# Nanobody variants against a hymenopteran odorant-binding protein

The surface this nanobody covers is mostly helical, with adjoining loops, and mixes nonpolar side chains with charged ones. It belongs to general odorant-binding protein 83a-like, from Hymenoptera.

Target sequence: MKITNILLVILFCVYVGAQADIKRDCRQQTNVSWVSLKQLKAGNIEQTDIKLKCYLRCFMIKIGILNENNNVDVEKALRHLPRNMQESSKRILNRCKSIQAENTCDKAFQIAICYVKAQPEILKSISFII

Starting nanobody: EVQLVESGGGVVQPGGSLRLSCAASGFTISESTMYWYRQAAGIERELIASITDEGRTSYVDSVKGRFTISRDNSENTMYLQMNSLRAEDTGLYYCASLLPVSPGVLRYRFYWGQGTLVTVSS

In silico complex, binder last:
């Protein structure tokens, strides 16, 4: 086995571990229920659960999509999407970053809903992403 | 004011076909993204198909090739053609849309129909 293949496997394992740590930290920080997460992962996005909304905000901040002032970093958000979706998603995210919301956690949720409205295909992948 | 009404559910044998309808009022379906969900007994609602305002469709793997989502804008109605039905397709089928909470407000919520029951049994 070439040394380069081993390094690629190690780098992949480190990346996967970092995502799992973010998810665990955000679950602990918000105390979101497993039931609410299962519903979201099944594509059921009609949620009134504030803990779920705050979980989404925590996750989006930790992966760099949002900052602490709830401003969207569109370039970082695009890096999490397949290349064939990036041009259309740039336009969508620029529109969605101005969404109205009741609070900071609700803003993160409303940005996600606004994106899902324009790109419903993302719901097929939501359990892998979150 | 916003209403979604599903119809066309019923009892069908495996391998059979059904066509579901979702009549919309209070908004224009050609300007929104429309969804079909299904709910089997004892589990959460799951997305099965969607159609965007531009007409782009998407399906989950379990129904791809068997189900076809479509719409008739002149009737303000969405459809789900279900072919080659299986026992595991049994469930309550809902249509849904993401719409503004109020006219002119850039804040959305899901609106749901009441559901139509599909039973696939011998």
């Amino acid at each position: 086995m070439k040394i380069t293949n081993i390094l690629l496997v190690i780098l992949f394992c480190v990346y996967v571990g970092a995502q799992a740590d973010i998810k665990r930290d955000c679950r602990q920080q918000t105390n979101v229920s497993w039931v609410s997460l299962k519903q979201l992962k099944a594509g059921n996005i009609e949620q009134t659960d504030i803990k779920l909304k705050c979980y989404l905000r925590c996750f989006m901040i930790k992966i760099g999509i949002l900052n602490e002032n709830n401003n969207v970093d569109v370039e970082k958000a695009l890096r999490h999407l397949p290349r064939n979706m990036q041009e259309s998603s740039k336009r969508i995210l620029n529109r969605c970053k101005s969404i109205q919301a009741e609070n900071t956690c609700d803003k993160a949720f409303q940005i996600a809903i606004c994106y899902v409205k324009a790109q419903p295909e993302i719901l097929k992948s939501i359990s892998f992403i979150i | 004011e916003v209403q979604l009404v599903e119809s066309g559910g019923g009892v069908v044998q495996p391998g059979g076909s059904l066509r579901l309808s979702c009549a919309a009022s209070g908004f224009t379906i050609s300007e929104s993204t429309m969804y079909w969900y299904r709910q089997a007994a004892g589990i959460e609602r799951e997305l099965i198909a969607s159609i965007t305002d531009e007409g782009r469709t998407s399906y989950v793997d379990s129904v791809k090739g068997r189900f076809t989502i479509s719409r008739d804008n002149s009737e303000n109605t969405m459809y789900l053609q279900m072919n080659s039905l299986r026992a595991e397709d049994t469930g309550l089928y809902y249509c849904a849309s993401l719409l503004p909470v109020s006219p002119g407000v850039l804040r959305y919520r899901f609106y749901w129909g009441q559901g139509t029951l599909v039973t696939v049994s011998s």

Numbering is sequential along each chain and follows no antibody scheme. The site lies mainly between target Arg95 and Lys124, with a second part around target Gly43 to Glu46. Nothing here comes from an assay: all structures and effects on binding are a model's predictions. Each trial edits the current lead, the best design so far. At first this is the starting nanobody, which cannot be placed reliably on the target.

## Trial 1: p.Thr33Ser, p.Arg56Asp, p.Val105Gly

The variant carries p.Thr33Ser, p.Arg56Asp and p.Val105Gly; predicted affinity decreases relative to the current lead. All three binding loops change: CDR1 loses a methyl group, CDR2 has a charge reversed and CDR3 gains a flexible glycine. Neither design has a dependable pose, so contacts cannot explain the loss. The edits are dropped.

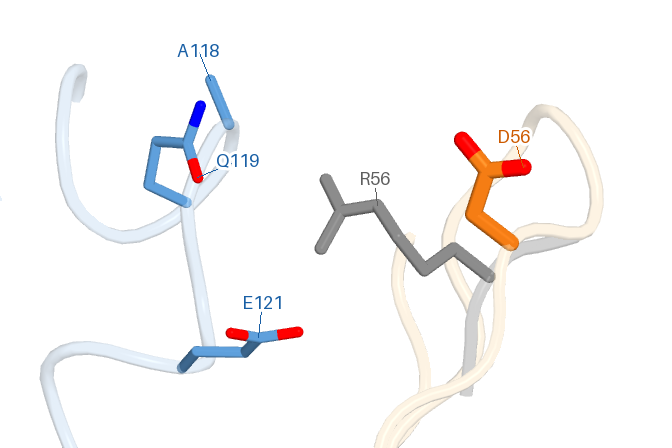
Binder edit p.Arg56Asp, with the old side chain in gray, the new one in orange, and target Ala118, Gln119 and Glu121 in blue. Here and below, any dashes link polar atoms that lie close in one sampled model; the text goes by what most predictions agree on, which may be fewer bonds.

## Trial 2: p.Tyr35His, p.Ser50Pro

With p.Tyr35His and p.Ser50Pro, the binder is predicted to grip the target about as well as the current lead, which stays. Histidine puts a smaller ring in CDR1, while proline restricts the CDR2 backbone. The binder's placement remains uncertain.

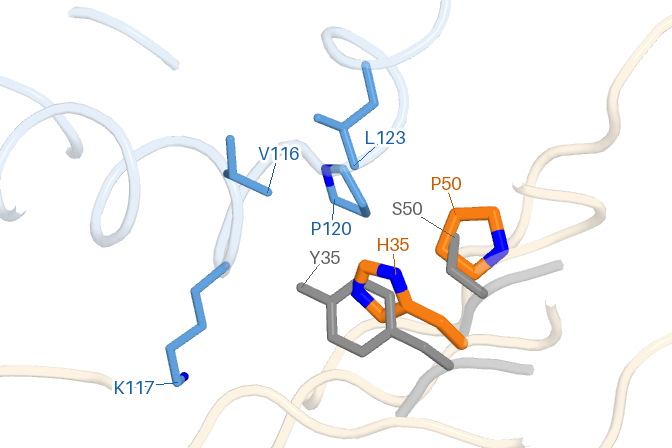
Binder edits p.Tyr35His and p.Ser50Pro, with target Val116, Lys117, Pro120 and Leu123.

## Trial 3: p.Leu98Tyr, p.Tyr108Phe

Swap in p.Leu98Tyr and p.Tyr108Phe and the nanobody ends up a weaker binder in the model. Within CDR3, a branched side chain becomes a bulkier ring, and an existing ring loses its hydroxyl. No trustworthy pose shows which matters, and neither edit is kept.

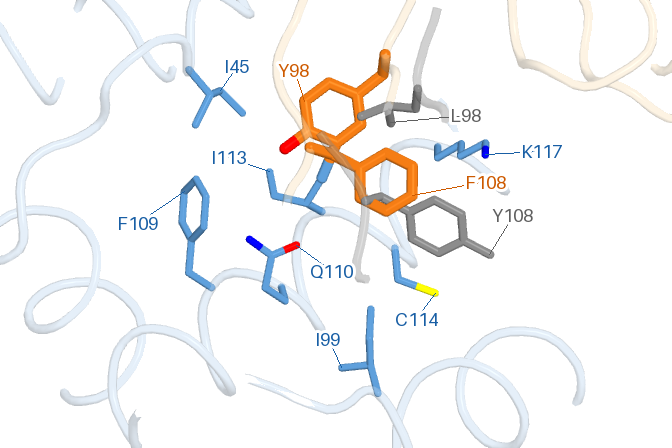
Binder edits p.Leu98Tyr and p.Tyr108Phe, with target Ile45, Ile99, Ile113 and Lys117.

## Trial 4: p.Tyr35Gln, p.Arg107Pro

Modeling suggests that, upon p.Tyr35Gln and p.Arg107Pro, the binder loses affinity. CDR1 gives up an aromatic ring, and CDR3 trades a positive charge for a constrained backbone. The contacts are again unresolved, and the starting nanobody remains the current lead.

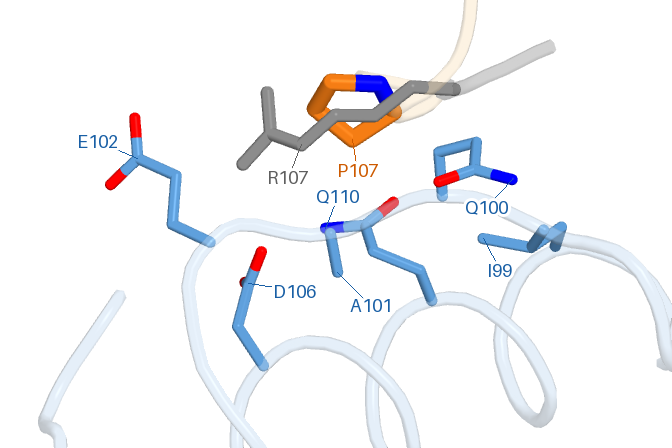
Binder edit p.Arg107Pro, with target Gln100, Glu102, Asp106 and Gln110.

## Trial 5: p.Ser32Ala, p.Tyr35Trp, p.Tyr108Met

The variant carries p.Ser32Ala, p.Tyr35Trp and p.Tyr108Met; predicted affinity increases greatly, and it becomes the current lead.

A well-defined pose now appears. In CDR1, binder Trp35 rests against target Val116, Pro120 and Leu123, a nonpolar patch that plausibly suits a broad indole ring better than a smaller phenol. In CDR3, binder Met108 lies against target Ile113, Cys114 and Lys117, and its backbone hydrogen-bonds to target Gln110. Binder Ala32 makes no consistent contact. Because the edits arrive together, none can claim the gain alone.

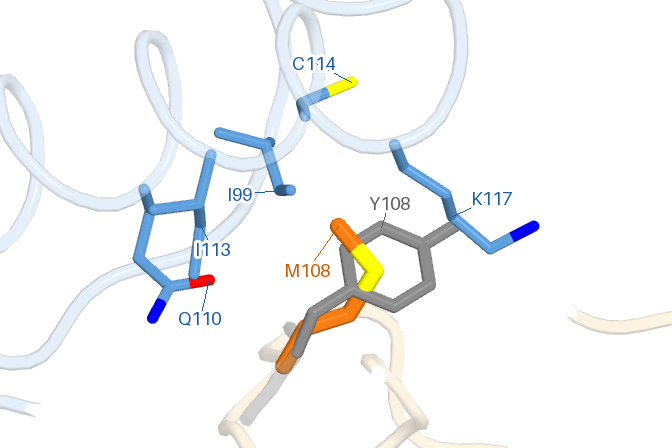
Binder edit p.Tyr108Met, with target Gln110, Ile113, Cys114 and Lys117.

## Trial 6: p.Trp35Tyr, p.Arg56Asn, p.Ser58Leu

With p.Trp35Tyr, p.Arg56Asn and p.Ser58Leu, the binder is predicted to grip the target far worse.

In the current lead, binder Arg56 forms a salt bridge with target Glu121 and hydrogen-bonds to target Gln119 and the Ala118 backbone. Binder Ser58 touches target Glu121 and hydrogen-bonds to target Lys124. Asparagine lacks arginine's charge and reach, and leucine has no hydroxyl, so this CDR2 network probably weakens just as the ring at binder position 35 shrinks. The variant has no reliable pose and is discarded.

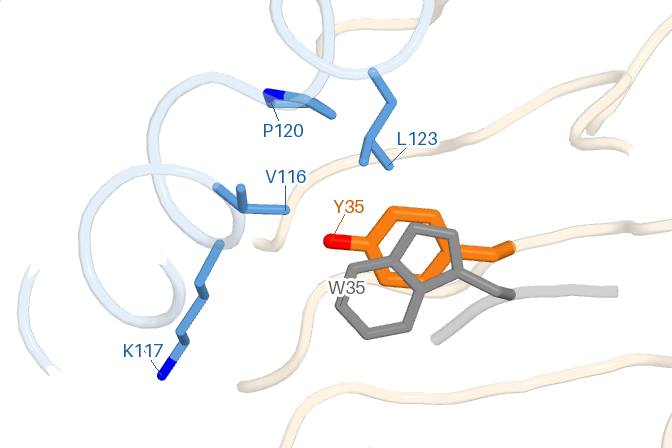
Binder edit p.Trp35Tyr, with target Val116, Lys117, Pro120 and Leu123.

## Trial 7: p.Ser50Gly, p.Arg56Met, p.Phe110Ile

Swap in p.Ser50Gly, p.Arg56Met and p.Phe110Ile and the nanobody ends up a far weaker predicted binder, so the current lead stands.

Beforehand, binder Ser50 meets target Pro120, and binder Phe110 in CDR3 covers target Ile45. Afterward, the placement is uncertain. Methionine is long but cannot replace arginine's salt bridge, while glycine and isoleucine offer less packing surface than the residues they replace. Any of these could contribute.

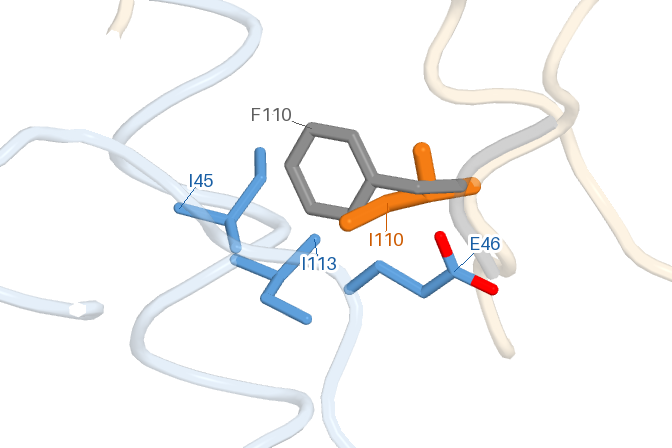
Binder edit p.Phe110Ile, with target Ile45, Glu46 and Ile113.

## Trial 8: p.Thr33Tyr, p.Tyr59Ser, p.Phe110His

Modeling suggests that, upon p.Thr33Tyr, p.Tyr59Ser and p.Phe110His, the binder loses much of its affinity.

Binder Thr33 fits against target Lys117 and Pro120 and hydrogen-bonds to that lysine's backbone, so a tyrosine may be too large there. Histidine offers target Ile45 a more polar partner than phenylalanine does. Binder Tyr59 bonds to target Lys124 through its backbone, which serine could in principle also do. The new contacts cannot be determined, and the edits are dropped.

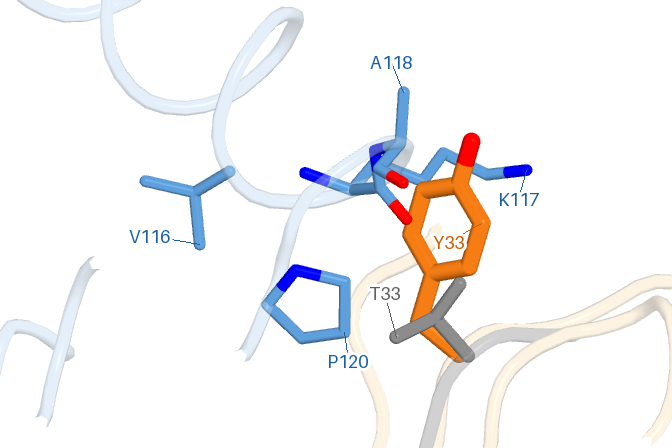
Binder edit p.Thr33Tyr, overlaid on the earlier design's pose, with target Val116, Lys117, Ala118 and Pro120.

## Trial 9: p.Tyr59Arg, p.Arg107Trp

The variant carries p.Tyr59Arg and p.Arg107Trp; computed affinity falls sharply relative to the current lead.

Binder Arg107 forms salt bridges with target Glu102 and Asp106 and leans on target Gln110, although the like charge of target Lys53 is close. Neutral tryptophan cannot supply those bridges. The new arginine at binder position 59 might also repel target Lys124. Both are inferences, since the variant has no settled pose. Neither edit is kept.

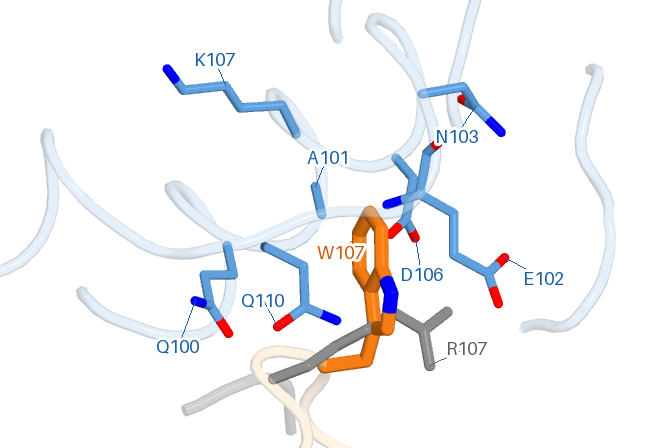
Binder edit p.Arg107Trp, overlaid on the earlier design's pose, with target Glu102, Asp106 and Gln110.

## Trial 10: p.Leu98Met, p.Met108Leu

With p.Leu98Met and p.Met108Leu, the binder is expected to grip the target about the same, and the current lead stays.

Binder Met98 keeps leucine's contacts with target Ile113 and Lys117 and adds target Val116. Binder Leu108 preserves methionine's contacts and adds target Ile99. Elsewhere, binder Leu106 gains a backbone hydrogen bond with target Gln100, while binder Arg45 loses its bond to target Asn44. This patch seems to tolerate nonpolar side chains of similar size, and added contacts need not improve the prediction.

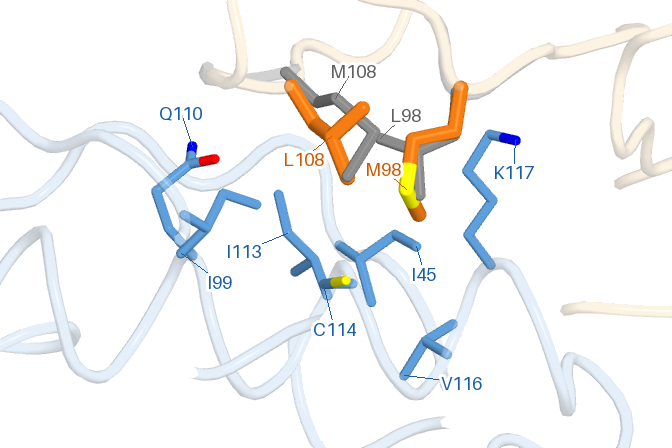
Binder edits p.Met108Leu and p.Leu98Met, with target Ile99, Ile113, Val116 and Lys117.

## Trial 11: p.Thr33Asn, p.Met108Val

Swap in p.Thr33Asn and p.Met108Val and the modeled binder ends up weaker, so neither is carried forward.

Binder Asn33 keeps the hydrogen bond to the target Lys117 backbone and still touches target Pro120, but no longer packs against the lysine. Binder Val108 loses target Cys114 and the backbone bond to target Gln110, perhaps because a short, β-branched residue fits poorly. Although some contacts form elsewhere in CDR3, binder Trp35 parts from target Val116 and binder Arg56 from the target Ala118 backbone, suggesting a wider shift in fit.

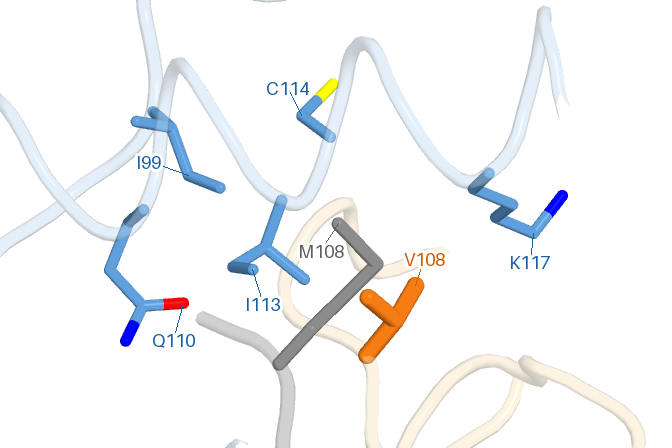
Binder edit p.Met108Val, with target Gln110, Ile113, Cys114 and Lys117.

## Trial 12: p.Thr52Leu, p.Tyr59Ile

Modeling suggests that, upon p.Thr52Leu and p.Tyr59Ile, the binder suffers a large loss of affinity.

Binder Thr52 sits against target Pro120, where the larger leucine may crowd the helix. The backbone contact of binder Tyr59 does not explain a side-chain preference, though its ring might support the shape of CDR2. The variant cannot be placed with confidence and is set aside.

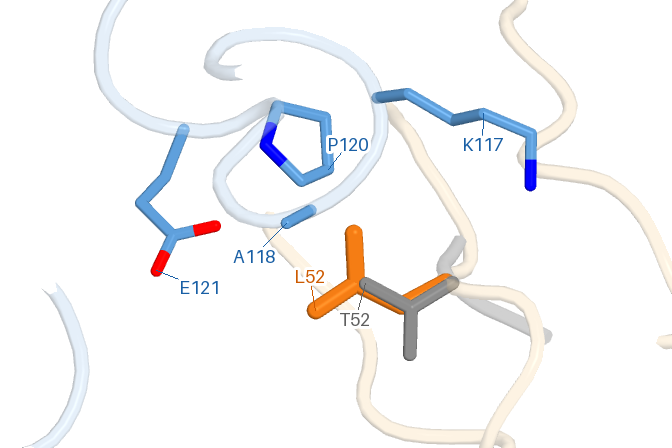
Binder edit p.Thr52Leu, overlaid on the earlier design's pose, with target Lys117, Ala118, Pro120 and Glu121.

## Trial 13: p.Thr33Ser, p.Trp35Tyr

The variant carries p.Thr33Ser and p.Trp35Tyr; predicted affinity drops far below that of the current lead, which is retained.

Both edits look conservative, but binder Thr33 and Trp35 share target Pro120 as a packing partner. Removing a methyl group from one and shrinking the ring of the other probably leaves that patch poorly covered. No dependable pose remains.

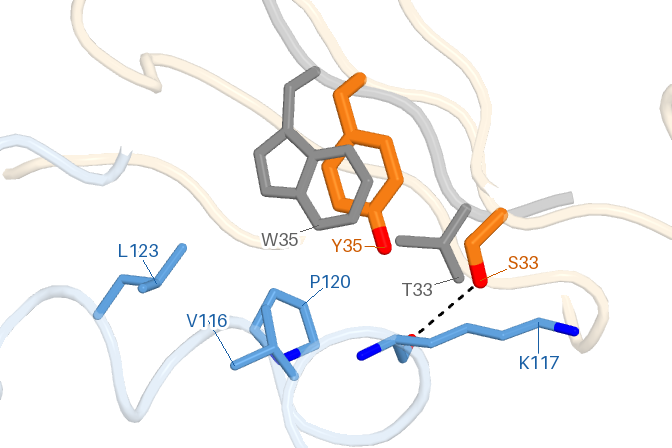
Binder edits p.Trp35Tyr and p.Thr33Ser, with target Val116, Lys117, Pro120 and Leu123.

## Trial 14: p.Met108Tyr, p.Arg109Gly

With p.Met108Tyr and p.Arg109Gly, the binder is predicted to grip the target better and becomes the current lead.

Binder Tyr108, the starting residue restored, keeps methionine's contacts and also reaches target Ile99. Binder Arg109 only grazes target Glu46, and glycine makes no lasting contact. Elsewhere, binder Glu31 gains a backbone hydrogen bond to target Lys117, binder Leu98 meets target Val116 and binder Leu106 meets target Arg95, while binder Arg45 releases target Asn44. The ring may fill the site better, or glycine may let CDR3 settle. Reaching target Ile99 is unlikely to be the whole explanation, since leucine does so in trial 10 without a predicted gain.

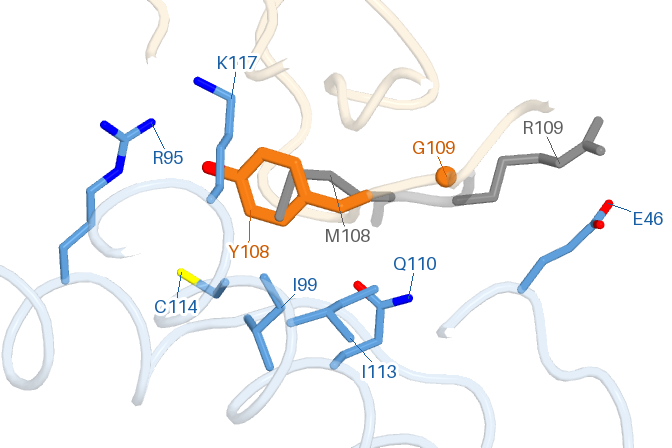
Binder edits p.Met108Tyr and p.Arg109Gly, with target Glu46, Ile99, Ile113, Cys114 and Lys117.

## Trial 15: p.Trp35Tyr, p.Leu106Arg, p.Phe110Leu

Swap in p.Trp35Tyr, p.Leu106Arg and p.Phe110Leu and the nanobody is expected to end up a far weaker binder.

Binder Leu106 nestles against target Arg95, Ser98 and Ile99, with its backbone bonded to that of target Gln100. Arginine would bring a like charge toward target Arg95. The other edits shrink the binder's Trp35 ring and remove the ring beside target Ile45 and Glu46. The pose becomes uncertain, and the edits are dropped.

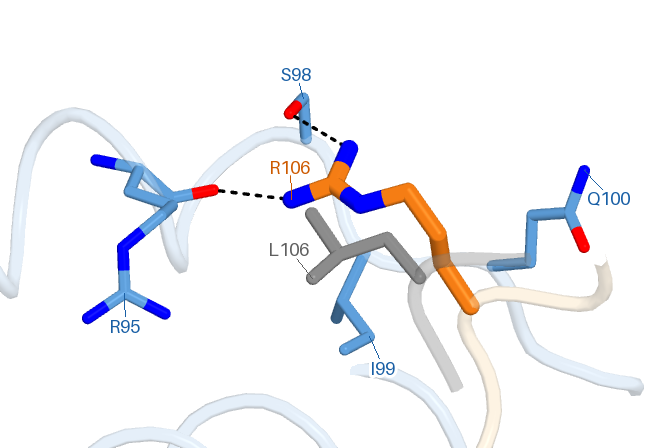
Binder edit p.Leu106Arg, with target Arg95, Ser98, Ile99 and Gln100.

## Trial 16: p.Glu31Asp, p.Trp35Tyr, p.Arg56Ser

Modeling suggests that, upon p.Glu31Asp, p.Trp35Tyr and p.Arg56Ser, the binder loses a great deal of affinity. The current lead stands.

Binder Asp31 keeps the backbone bond to target Lys117. Binder Tyr35, however, only brushes the patch that tryptophan covers, and binder Ser56 retains none of arginine's polar contacts. Binder Thr33 also slips off target Pro120, and framework Leu47 and Val60 leave target Lys124. The smaller side chains at binder positions 35 and 56 are the likeliest causes.

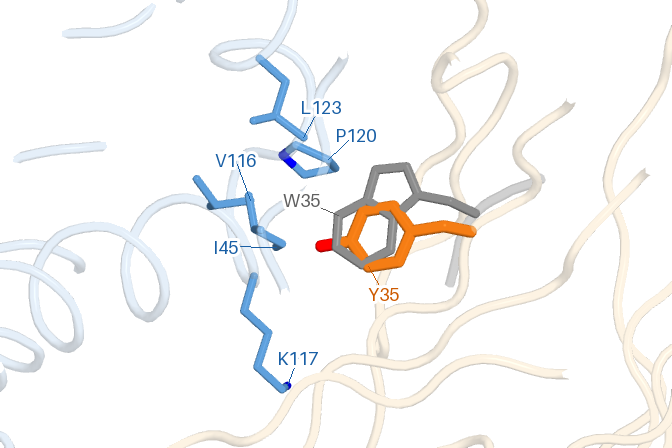
Binder edit p.Trp35Tyr, with target Ile45, Val116, Pro120 and Leu123.

## The resulting design

The best design overall comes from trial 14. It differs from the start by p.Ser32Ala, p.Tyr35Trp and p.Arg109Gly, and is predicted to bind far better, through a confidently modeled interface.

Final sequence: EVQLVESGGGVVQPGGSLRLSCAASGFTISEATMWWYRQAAGIERELIASITDEGRTSYVDSVKGRFTISRDNSENTMYLQMNSLRAEDTGLYYCASLLPVSPGVLRYGFYWGQGTLVTVSS

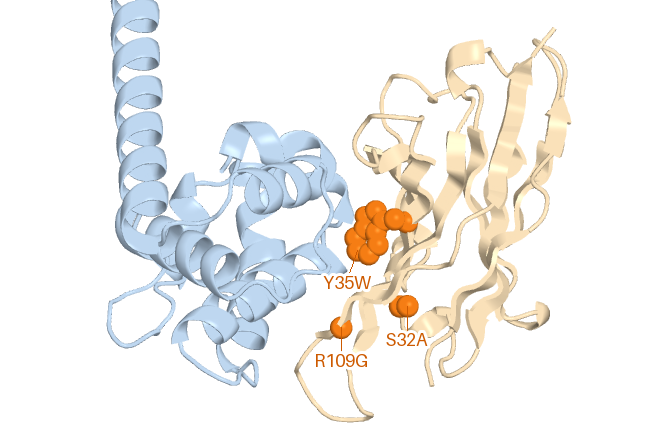
The whole final complex, with the target in pale blue, the binder in pale orange and the side chains that differ from the start as orange spheres.

## What this target wants from a binder

Every trial combines edits, so preferences at single positions are inferences. The predictions favor a broad tryptophan ring at binder position 35, over target Val116, Pro120 and Leu123, with compact binder Thr33, Ser50 and Thr52 around the same proline. Beside target Ile113 and Lys117, they favor substantial hydrophobic side chains at binder positions 98 and 108, the best combination tried being Leu98 with Tyr108 and Gly109. Binder Leu106 and Phe110 extend this packing to target Ile99 and Ile45.

Around that core, the predictions favor long, positive side chains: binder Arg56 for target Glu121, and binder Arg107 for target Glu102 and Asp106.

On the binder, they argue against returning Trp35 to tyrosine, removing either arginine's charge, adding bulk at positions 33 or 52, shortening position 108 to valine or placing a positive charge at position 106. Tyr59 and Phe110 are also best retained, since every variant replacing either is predicted to bind far worse.